# A nanobody against a Ralstonia solanacearum Hpt domain-containing protein

The starting design is a nanobody that sits against a mostly helical surface of an Hpt domain-containing protein from Ralstonia solanacearum. Its structures and all the outcomes below are computed predictions, not measurements.

Target: MLTELFGTDPGQWRVLIDLFCDTVWQDLASLEAAIARRAVADIATAVHRIVGSARMFGHAPIGDAACAVERLAHGSDDSGHARPADLQSAVISLRMRIDAFRRQAQRCEWPDAVGSG

Starting nanobody: QVQLVESVGGLVQPGDSLRLSCAASGPGFIIKLMAWFRQVPGKEREFVSHITDSGNIRYADSVEGRFTISRDSAKRTVYLQMNTLAPEDTAAYYCAAVVEPRGGGPFGGLRFSWGQGTLVTVSS

The two are predicted to dock like this:
């Protein structure tokens, strides 16, 4: 976990939170573009990067939503085939989770201890 | 290992400006973000500003409006323009970079690297 590596330094965590948001937002844009182009390999790459980022950061809601997209993108949801509408719905859910976290991170971007405690 | 080389700080008067720079060197890494922190002796190191590789910027409330972060990606260099300096800005300023080794995945092998720090003194 990144917490174990960096401790509880609020300034470093602020930086890591913003980096995580920026990274997953960029990868989400890449994922959506790859879906529009039907570029299967690019879809897999983009969603795998989001999964990896969320797992390393420890953000389960984004991680779970990204895993759902990854499973549908591979068409290996056990013995069925992913439907385009199911993939689209999963991507919408993933976007909502990322955007919600971005907005939350922006509202709390300065811990109370930084300027006024 | 990425190495961060900071410009020399300085002794300035209240109201003055000072520009710091920090260049990252070394093979085999991708810079995800560059940042400035500062530390007054006896206090915790505090965040000043950062800029991500996509250009997203954040400032601490205490410096917003007075300090400006920028970068030159070709030179792998980040700058901090500090205007309207006050005695409370006196601190050791540290450059930091968050880097990813080339060939790692997103966040795979992610590391915080620090410069040696440079002293900025704003006299009273």
């Amino acid at each position: 976990m990144l917490t174990e590596l960096f401790g509880t330094d609020p300034g470093q965590w602020r930086v890591l939170i913003d980096l995580f948001c920026d990274t997953v937002w960029q990868d989400l844009a890449s994922l959506e573009a790859a879906i529009a182009r039907r570029a299967v390999a690019d879809i897999a790459t983009a969603v795998h990067r989001i999964v990896g980022s969320a797992r390393m950061f420890g953000h389960a809601p984004i991680g779970d939503a990204a895993c759902a997209v990854e499973r549908l993108a591979h068409g290996s949801d056990d013995s069925g085939h992913a439907r385009p509408a199911d993939l689209q719905s999963a991507v919408i859910s993933l976007r909502m989770r990322i955007d919600a976290f971005r907005r939350q991170a922006q509202r709390c971007e300065w811990p109370d201890a930084v300027g006024s405690g | 290992q990425v190495q961060l080389v900071e410009s020399v700080g300085g002794l300035v008067q209240p109201g003055d400006s000072l520009r710091l720079s920090c260049a990252a060197s070394g093979p085999g890494f991708i810079i995800k973000l560059m940042a400035w922190f500062r530390q007054v002796p006896g206090k915790e190191r505090e965040f000043v500003s950062h800029i991500t590789d996509s250009g997203n910027i954040r400032y601490a409330d205490s410096v917003e409006g007075r300090f400006t972060i920028s970068r030159d990606s070709a030179k792998r260099t980040v700058y901090l323009q500090m205007n309207t300096l006050a005695p409370e800005d006196t601190a050791a300023y540290y450059c930091a970079a968050v880097v990813e080794p080339r060939g790692g995945g997103p966040f795979g092998g992610l590391r915080f690297s620090w410069g040696q720090g440079t002293l900025v003194t704003v006299s009273s």

Numbering runs sequentially along each chain, with no antibody scheme. CDR1 residues K32 and L33, framework F37 and F47, and CDR3 V98 gather around target V15 and L19. CDR2 faces target D18 and D22. In CDR3, F107 lies against target L19, F20, T23, S53 and M56, while F112 meets target F6, Q12 and V15. Every edit is to the nanobody, and each trial is compared with the reference, the best design up to that point.

Trial 1. K32→V/Y59→W is predicted to destabilize the complex severely. K32 lies along target L19, whereas Y59 has no steady contact. The variant finds no reliable pose. Valine may be too short to replace lysine's long carbon chain, though an indirect effect of the tryptophan is also possible.

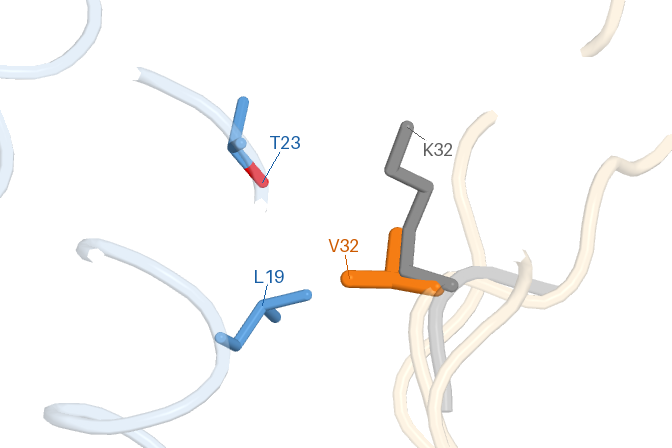
K32→V overlaid on the reference pose near target L19 and T23, with the old side chain gray, the new one orange and target residues blue. Each close-up shows one of several predicted models, with close polar atoms joined by dashes; only those that persist from model to model count as bonds in the text.

Trial 2. S54→T/Y59→P performs about level with the reference in silico and is not kept. Threonine retains a hydroxyl, preserving the hydrogen bond to target D22 and the contact with target Q26. Position 59 stays out of the interface. A new salt bridge from framework R45 to target D9 brings no net gain.

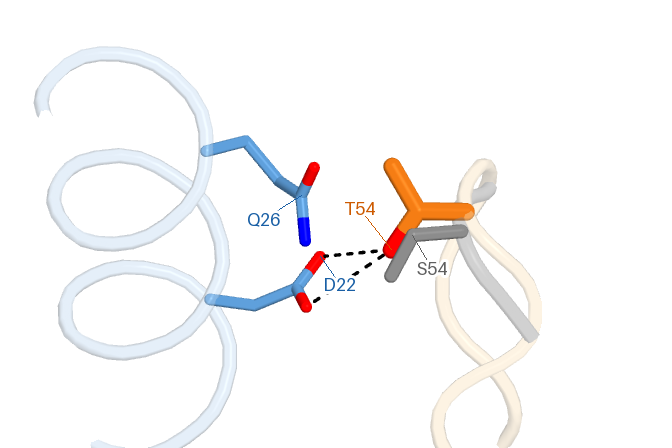
S54→T beside target D22 and Q26.

Trial 3. F107→P/L110→D is predicted to diminish binding sharply. Proline removes the ring that spans target L19, F20 and M56, and aspartate puts a charge where L110 grazes target L16 and L19. Either could spoil this nonpolar patch, and no dependable pose emerges.

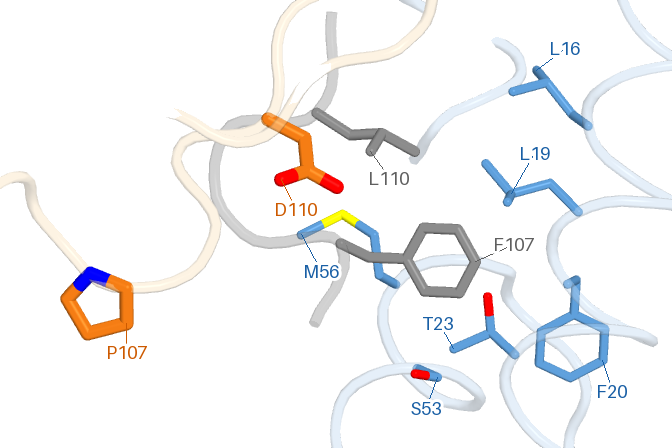
F107→P/L110→D overlaid on the reference pose, with target L16, L19, F20 and M56.

Trial 4. N56→D/F112→W underperforms by a wide margin in silico. N56 hydrogen-bonds to target D22, which an aspartate would probably repel. Tryptophan also adds bulk where F112 meets target F6, Q12 and V15. Without a settled pose, the two effects cannot be separated.

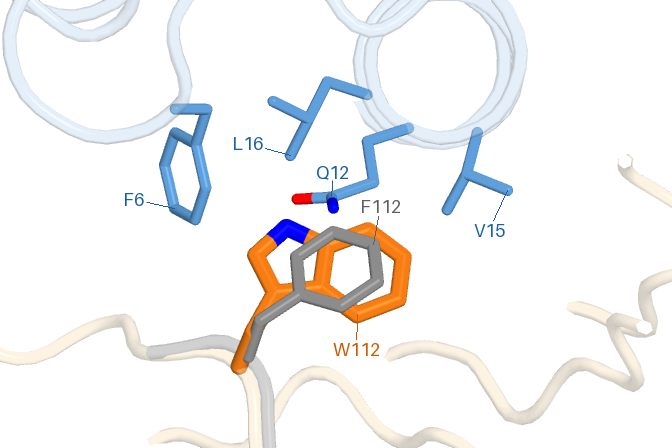
F112→W overlaid on the reference pose near target F6, Q12 and V15.

Trial 5. With L33→Y/F112→I, the complex is predicted to be strongly destabilized, and its arrangement becomes uncertain. Both original residues touch target V15, and L33 also reaches target L19. A large phenol and a short, branched side chain may fit this shared surface poorly.

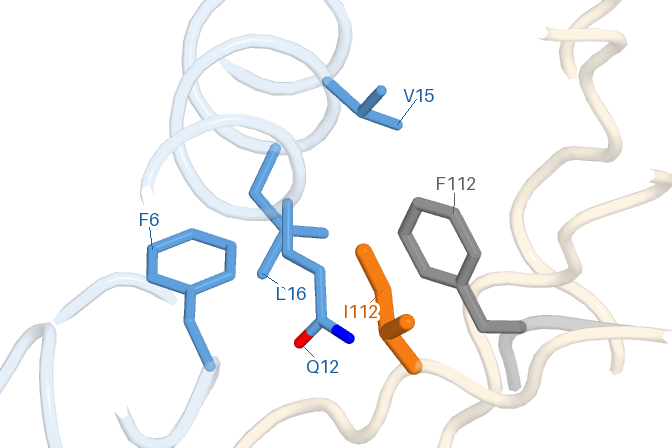
F112→I with target F6, Q12, V15 and L16.

Trial 6. V98→A/F112→Y is predicted to diminish binding greatly. Alanine trims the side chain resting on target L19, and tyrosine adds a hydroxyl near target F6 and V15. No reliable pose results, perhaps because of lost packing or a polar group left without a partner.

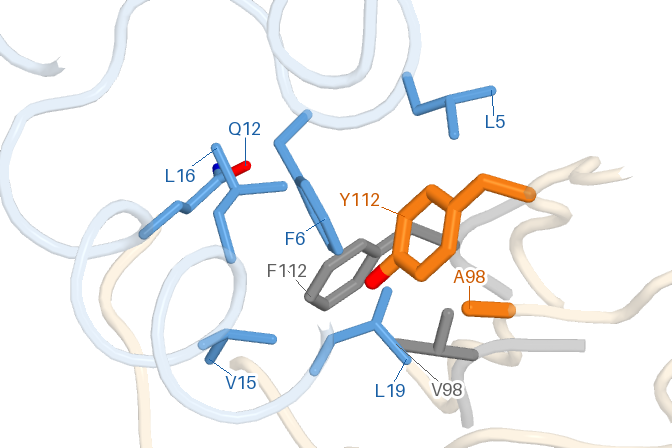
V98→A/F112→Y near target F6, V15 and L19.

Trial 7. R58→S/F112→L heavily underperforms in silico, with no clear placement on the target. R58 forms a salt bridge with target D18, despite lying close to the like charge of target R14. Serine cannot supply that bridge, a plausible cost, although leucine at 112 may contribute too.

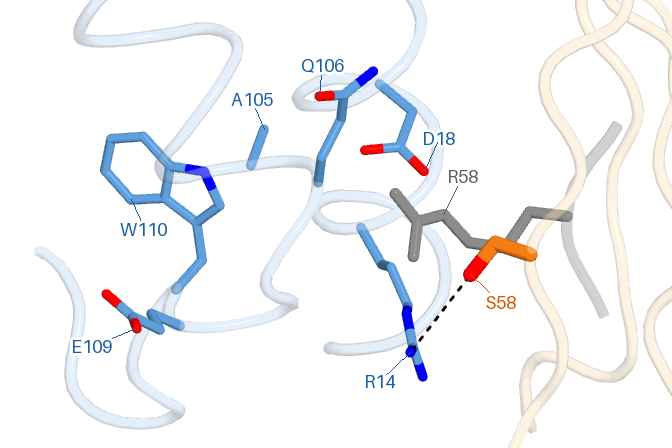
R58→S with target R14 and D18.

Trial 8. V98→L/F112→P is predicted to destabilize the complex markedly. Leucine adds bulk against target L19, while proline gives up the reach toward target F6 and constrains the CDR3 backbone. The model offers no trustworthy pose to show which matters more.

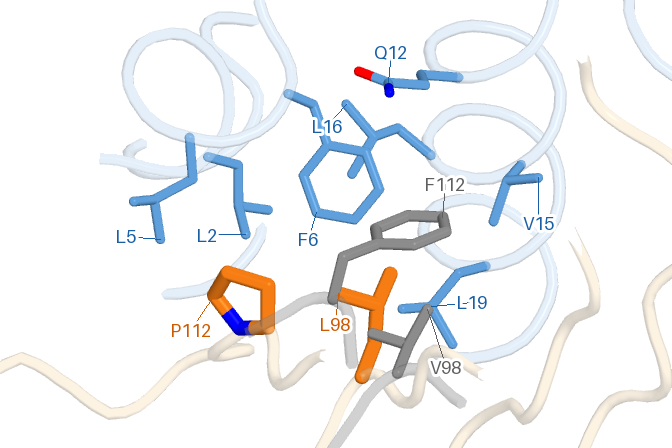
V98→L/F112→P near target F6, Q12, V15 and L19.

Trial 9. K32→R/F112→M is predicted to boost binding and becomes the reference. Arginine keeps the contact with target L19 and adds a hydrogen bond to target T23. Methionine holds target F6 and Q12 but lets go of V15, and nanobody F107 now reaches target L2. The new bond and methionine's flexible, nonpolar chain may both help, but neither edit is tested alone.

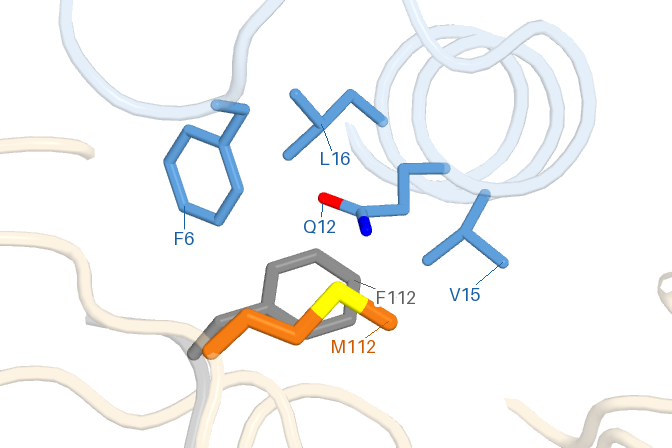
F112→M with target F6, Q12, V15 and L16.

Trial 10. L33→D/F107→Y falls far short of the reference in silico. Aspartate replaces a nonpolar contact on target V15 with a charge, and tyrosine brings a hydroxyl toward target L19, F20 and M56. No pose is well supported, possibly because these groups must shed water for little return.

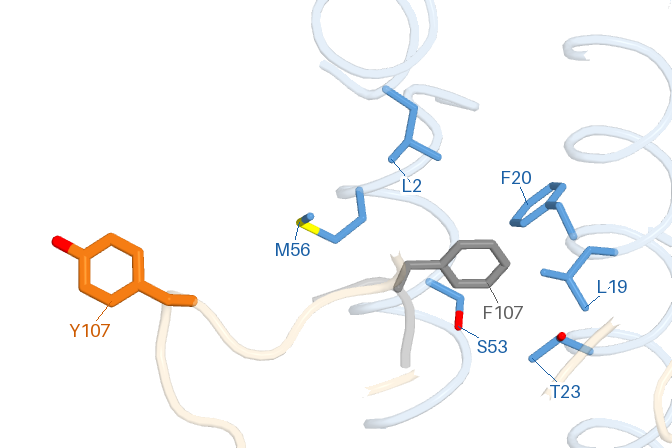
F107→Y overlaid on the reference pose, with target L19, F20, T23 and M56.

Trial 11. H50→Y/D53→S is predicted to diminish binding substantially. Tyrosine keeps histidine's contacts with target V15 and D18, including the hydrogen bond, and serine turns a like-charge encounter with target D22 into a hydrogen bond. However, the pose shifts. Nanobody L33 gains target L19, but F47 loses target R14, F107 loses target L2, and T52 no longer bonds to target D22. The larger ring may displace the nanobody enough to outweigh the local gains.

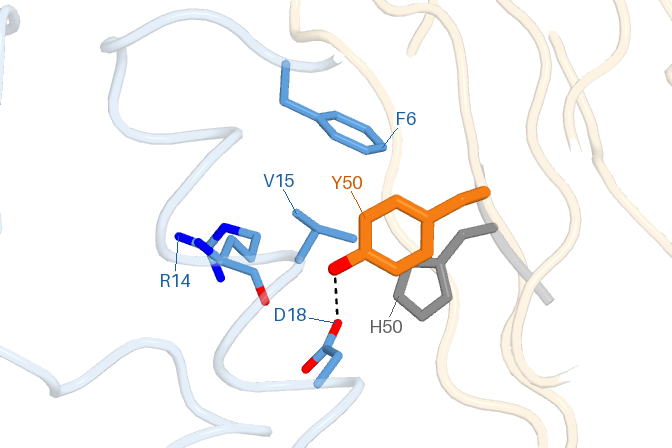
H50→Y beside target R14, V15 and D18.

Trial 12. T52→V/S54→A is predicted to destabilize the complex badly, leaving no reliable pose. Both original hydroxyls hydrogen-bond to target D22. Removing them together may leave that carboxylate short of partners, though this does not show that each is needed.

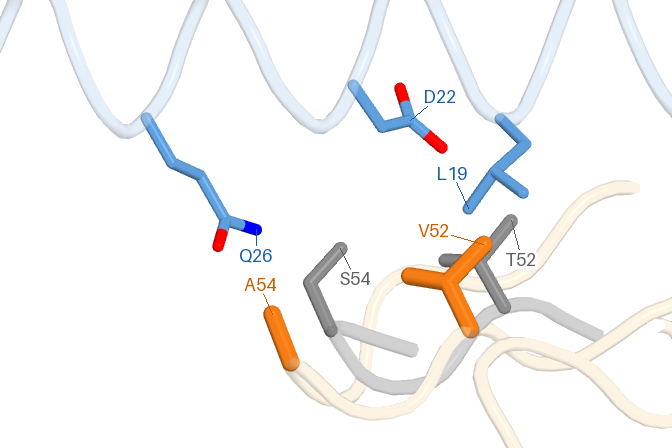
T52→V/S54→A near target L19, D22 and Q26.

Trial 13. T52→S/R111→G leaves predicted binding essentially unchanged, and the reference stands. Serine preserves the hydrogen bond to target D22, and R111 only brushes target L5 and F6, so glycine gives up little. Nanobody F47 loses target R14, and R58 loses a hydrogen bond to the backbone of target A105, at no evident net cost.

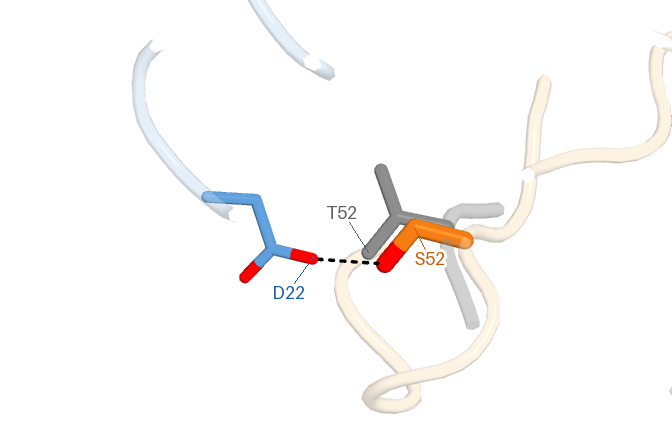
T52→S beside target D22.

Trial 14. L33→I/P106→I underperforms in silico. I33 adds target L19 to its V15 contact, I106 adds target S53 to its R49 contact, and nanobody L110 settles onto target L19. Meanwhile, nanobody V98 loses target L19 and F107 loses target L2. The contacts do not clearly explain the decline, although proline may help hold CDR3 in shape.

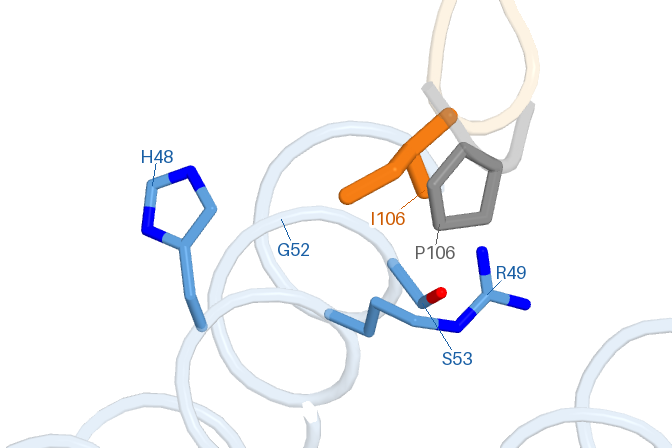
P106→I with target H48, R49, G52 and S53.

Trial 15. R58→N/M112→Q is predicted to diminish binding steeply, and no stable placement is found. Asparagine, like serine earlier, forfeits the salt bridge to target D18. Glutamine resembles methionine in length but presents a polar amide to target F6. Either loss could be responsible.

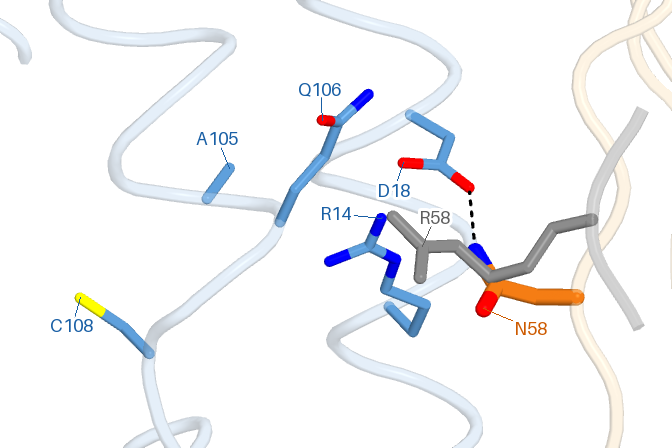
R58→N with target R14, D18 and A105.

Trial 16. T52→I/R111→K is predicted to stabilize the complex, and both edits carry forward. Isoleucine trades the hydrogen bond to target D22 for close contact with target D18, L19 and D22, while lysine only skims target F6. The added packing is the likelier explanation. Unlike the valine in trial 12, isoleucine reaches further and has nanobody S54 still present to bond with target D22.

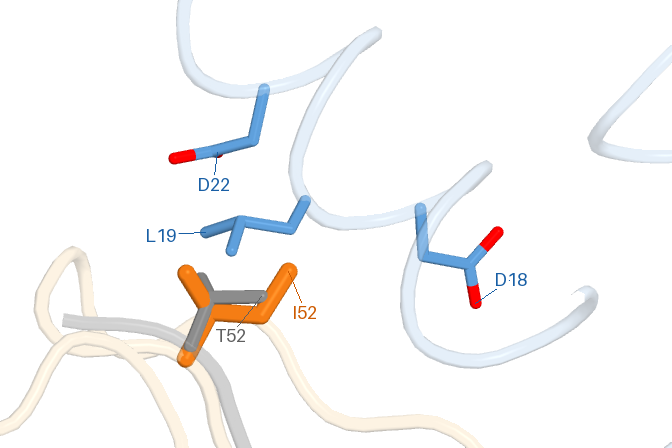
T52→I against target D18, L19 and D22.

Trial 17. E100→Q/L110→I outperforms the reference in silico and replaces it. Position 100 has no steady target contact before or after. Isoleucine lightly touches target L2, L5, F6 and L19, much as leucine does, but no longer L16, and nanobody F107 loses target L2. These contacts do not account for the gain. Removing a negative charge or subtly reshaping CDR3 might.

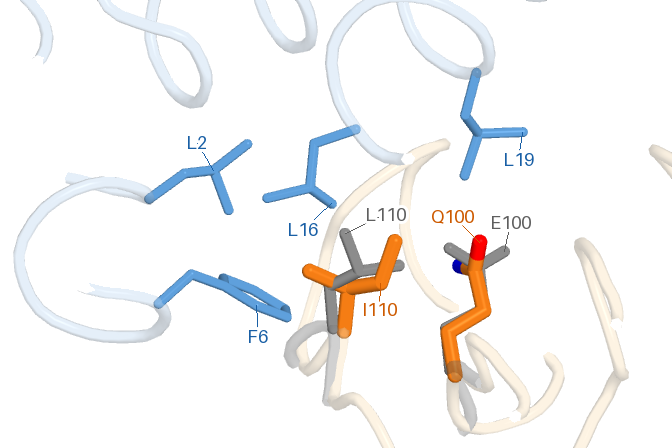
E100→Q/L110→I, with target L2, F6, L16 and L19.

The best design overall carries K32→R/T52→I/E100→Q/L110→I/R111→K/F112→M. It far outperforms the starting nanobody in silico, although its predicted interface is only moderately confident.

Final nanobody: QVQLVESVGGLVQPGDSLRLSCAASGPGFIIRLMAWFRQVPGKEREFVSHIIDSGNIRYADSVEGRFTISRDSAKRTVYLQMNTLAPEDTAAYYCAAVVQPRGGGPFGGIKMSWGQGTLVTVSS

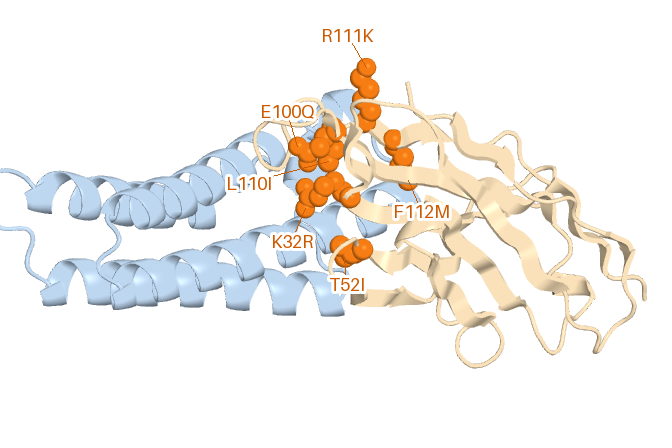
The final complex, with the target pale blue, the nanobody pale orange and side chains that differ from the start as orange spheres.

The predictions favor a binder that covers the target's nonpolar surface while supplying polar partners for its aspartates. Around target V15 and L19, that means aliphatic side chains at nanobody positions 33, 52 and 98, supported by framework F37 and F47. Nanobody F107 spans target L19, F20 and M56 with a plain aromatic ring, next to P106. Flexible M112 meets target F6 and Q12, and R32 combines a long carbon chain with a hydrogen bond to target T23.

On the acidic side, the predictions favor nanobody H50 and the R58 salt bridge at target D18. For target D22 they favor N56 and a small hydroxyl side chain at 54. Position 111 appears tolerant.

They disfavor charged or hydroxyl-bearing replacements on the nonpolar patch, an added acid beside target D22, a larger ring at 50, short neutral residues at 58, and removing both hydroxyls at 52 and 54. Because every trial pairs two edits, these preferences are inferences from combinations.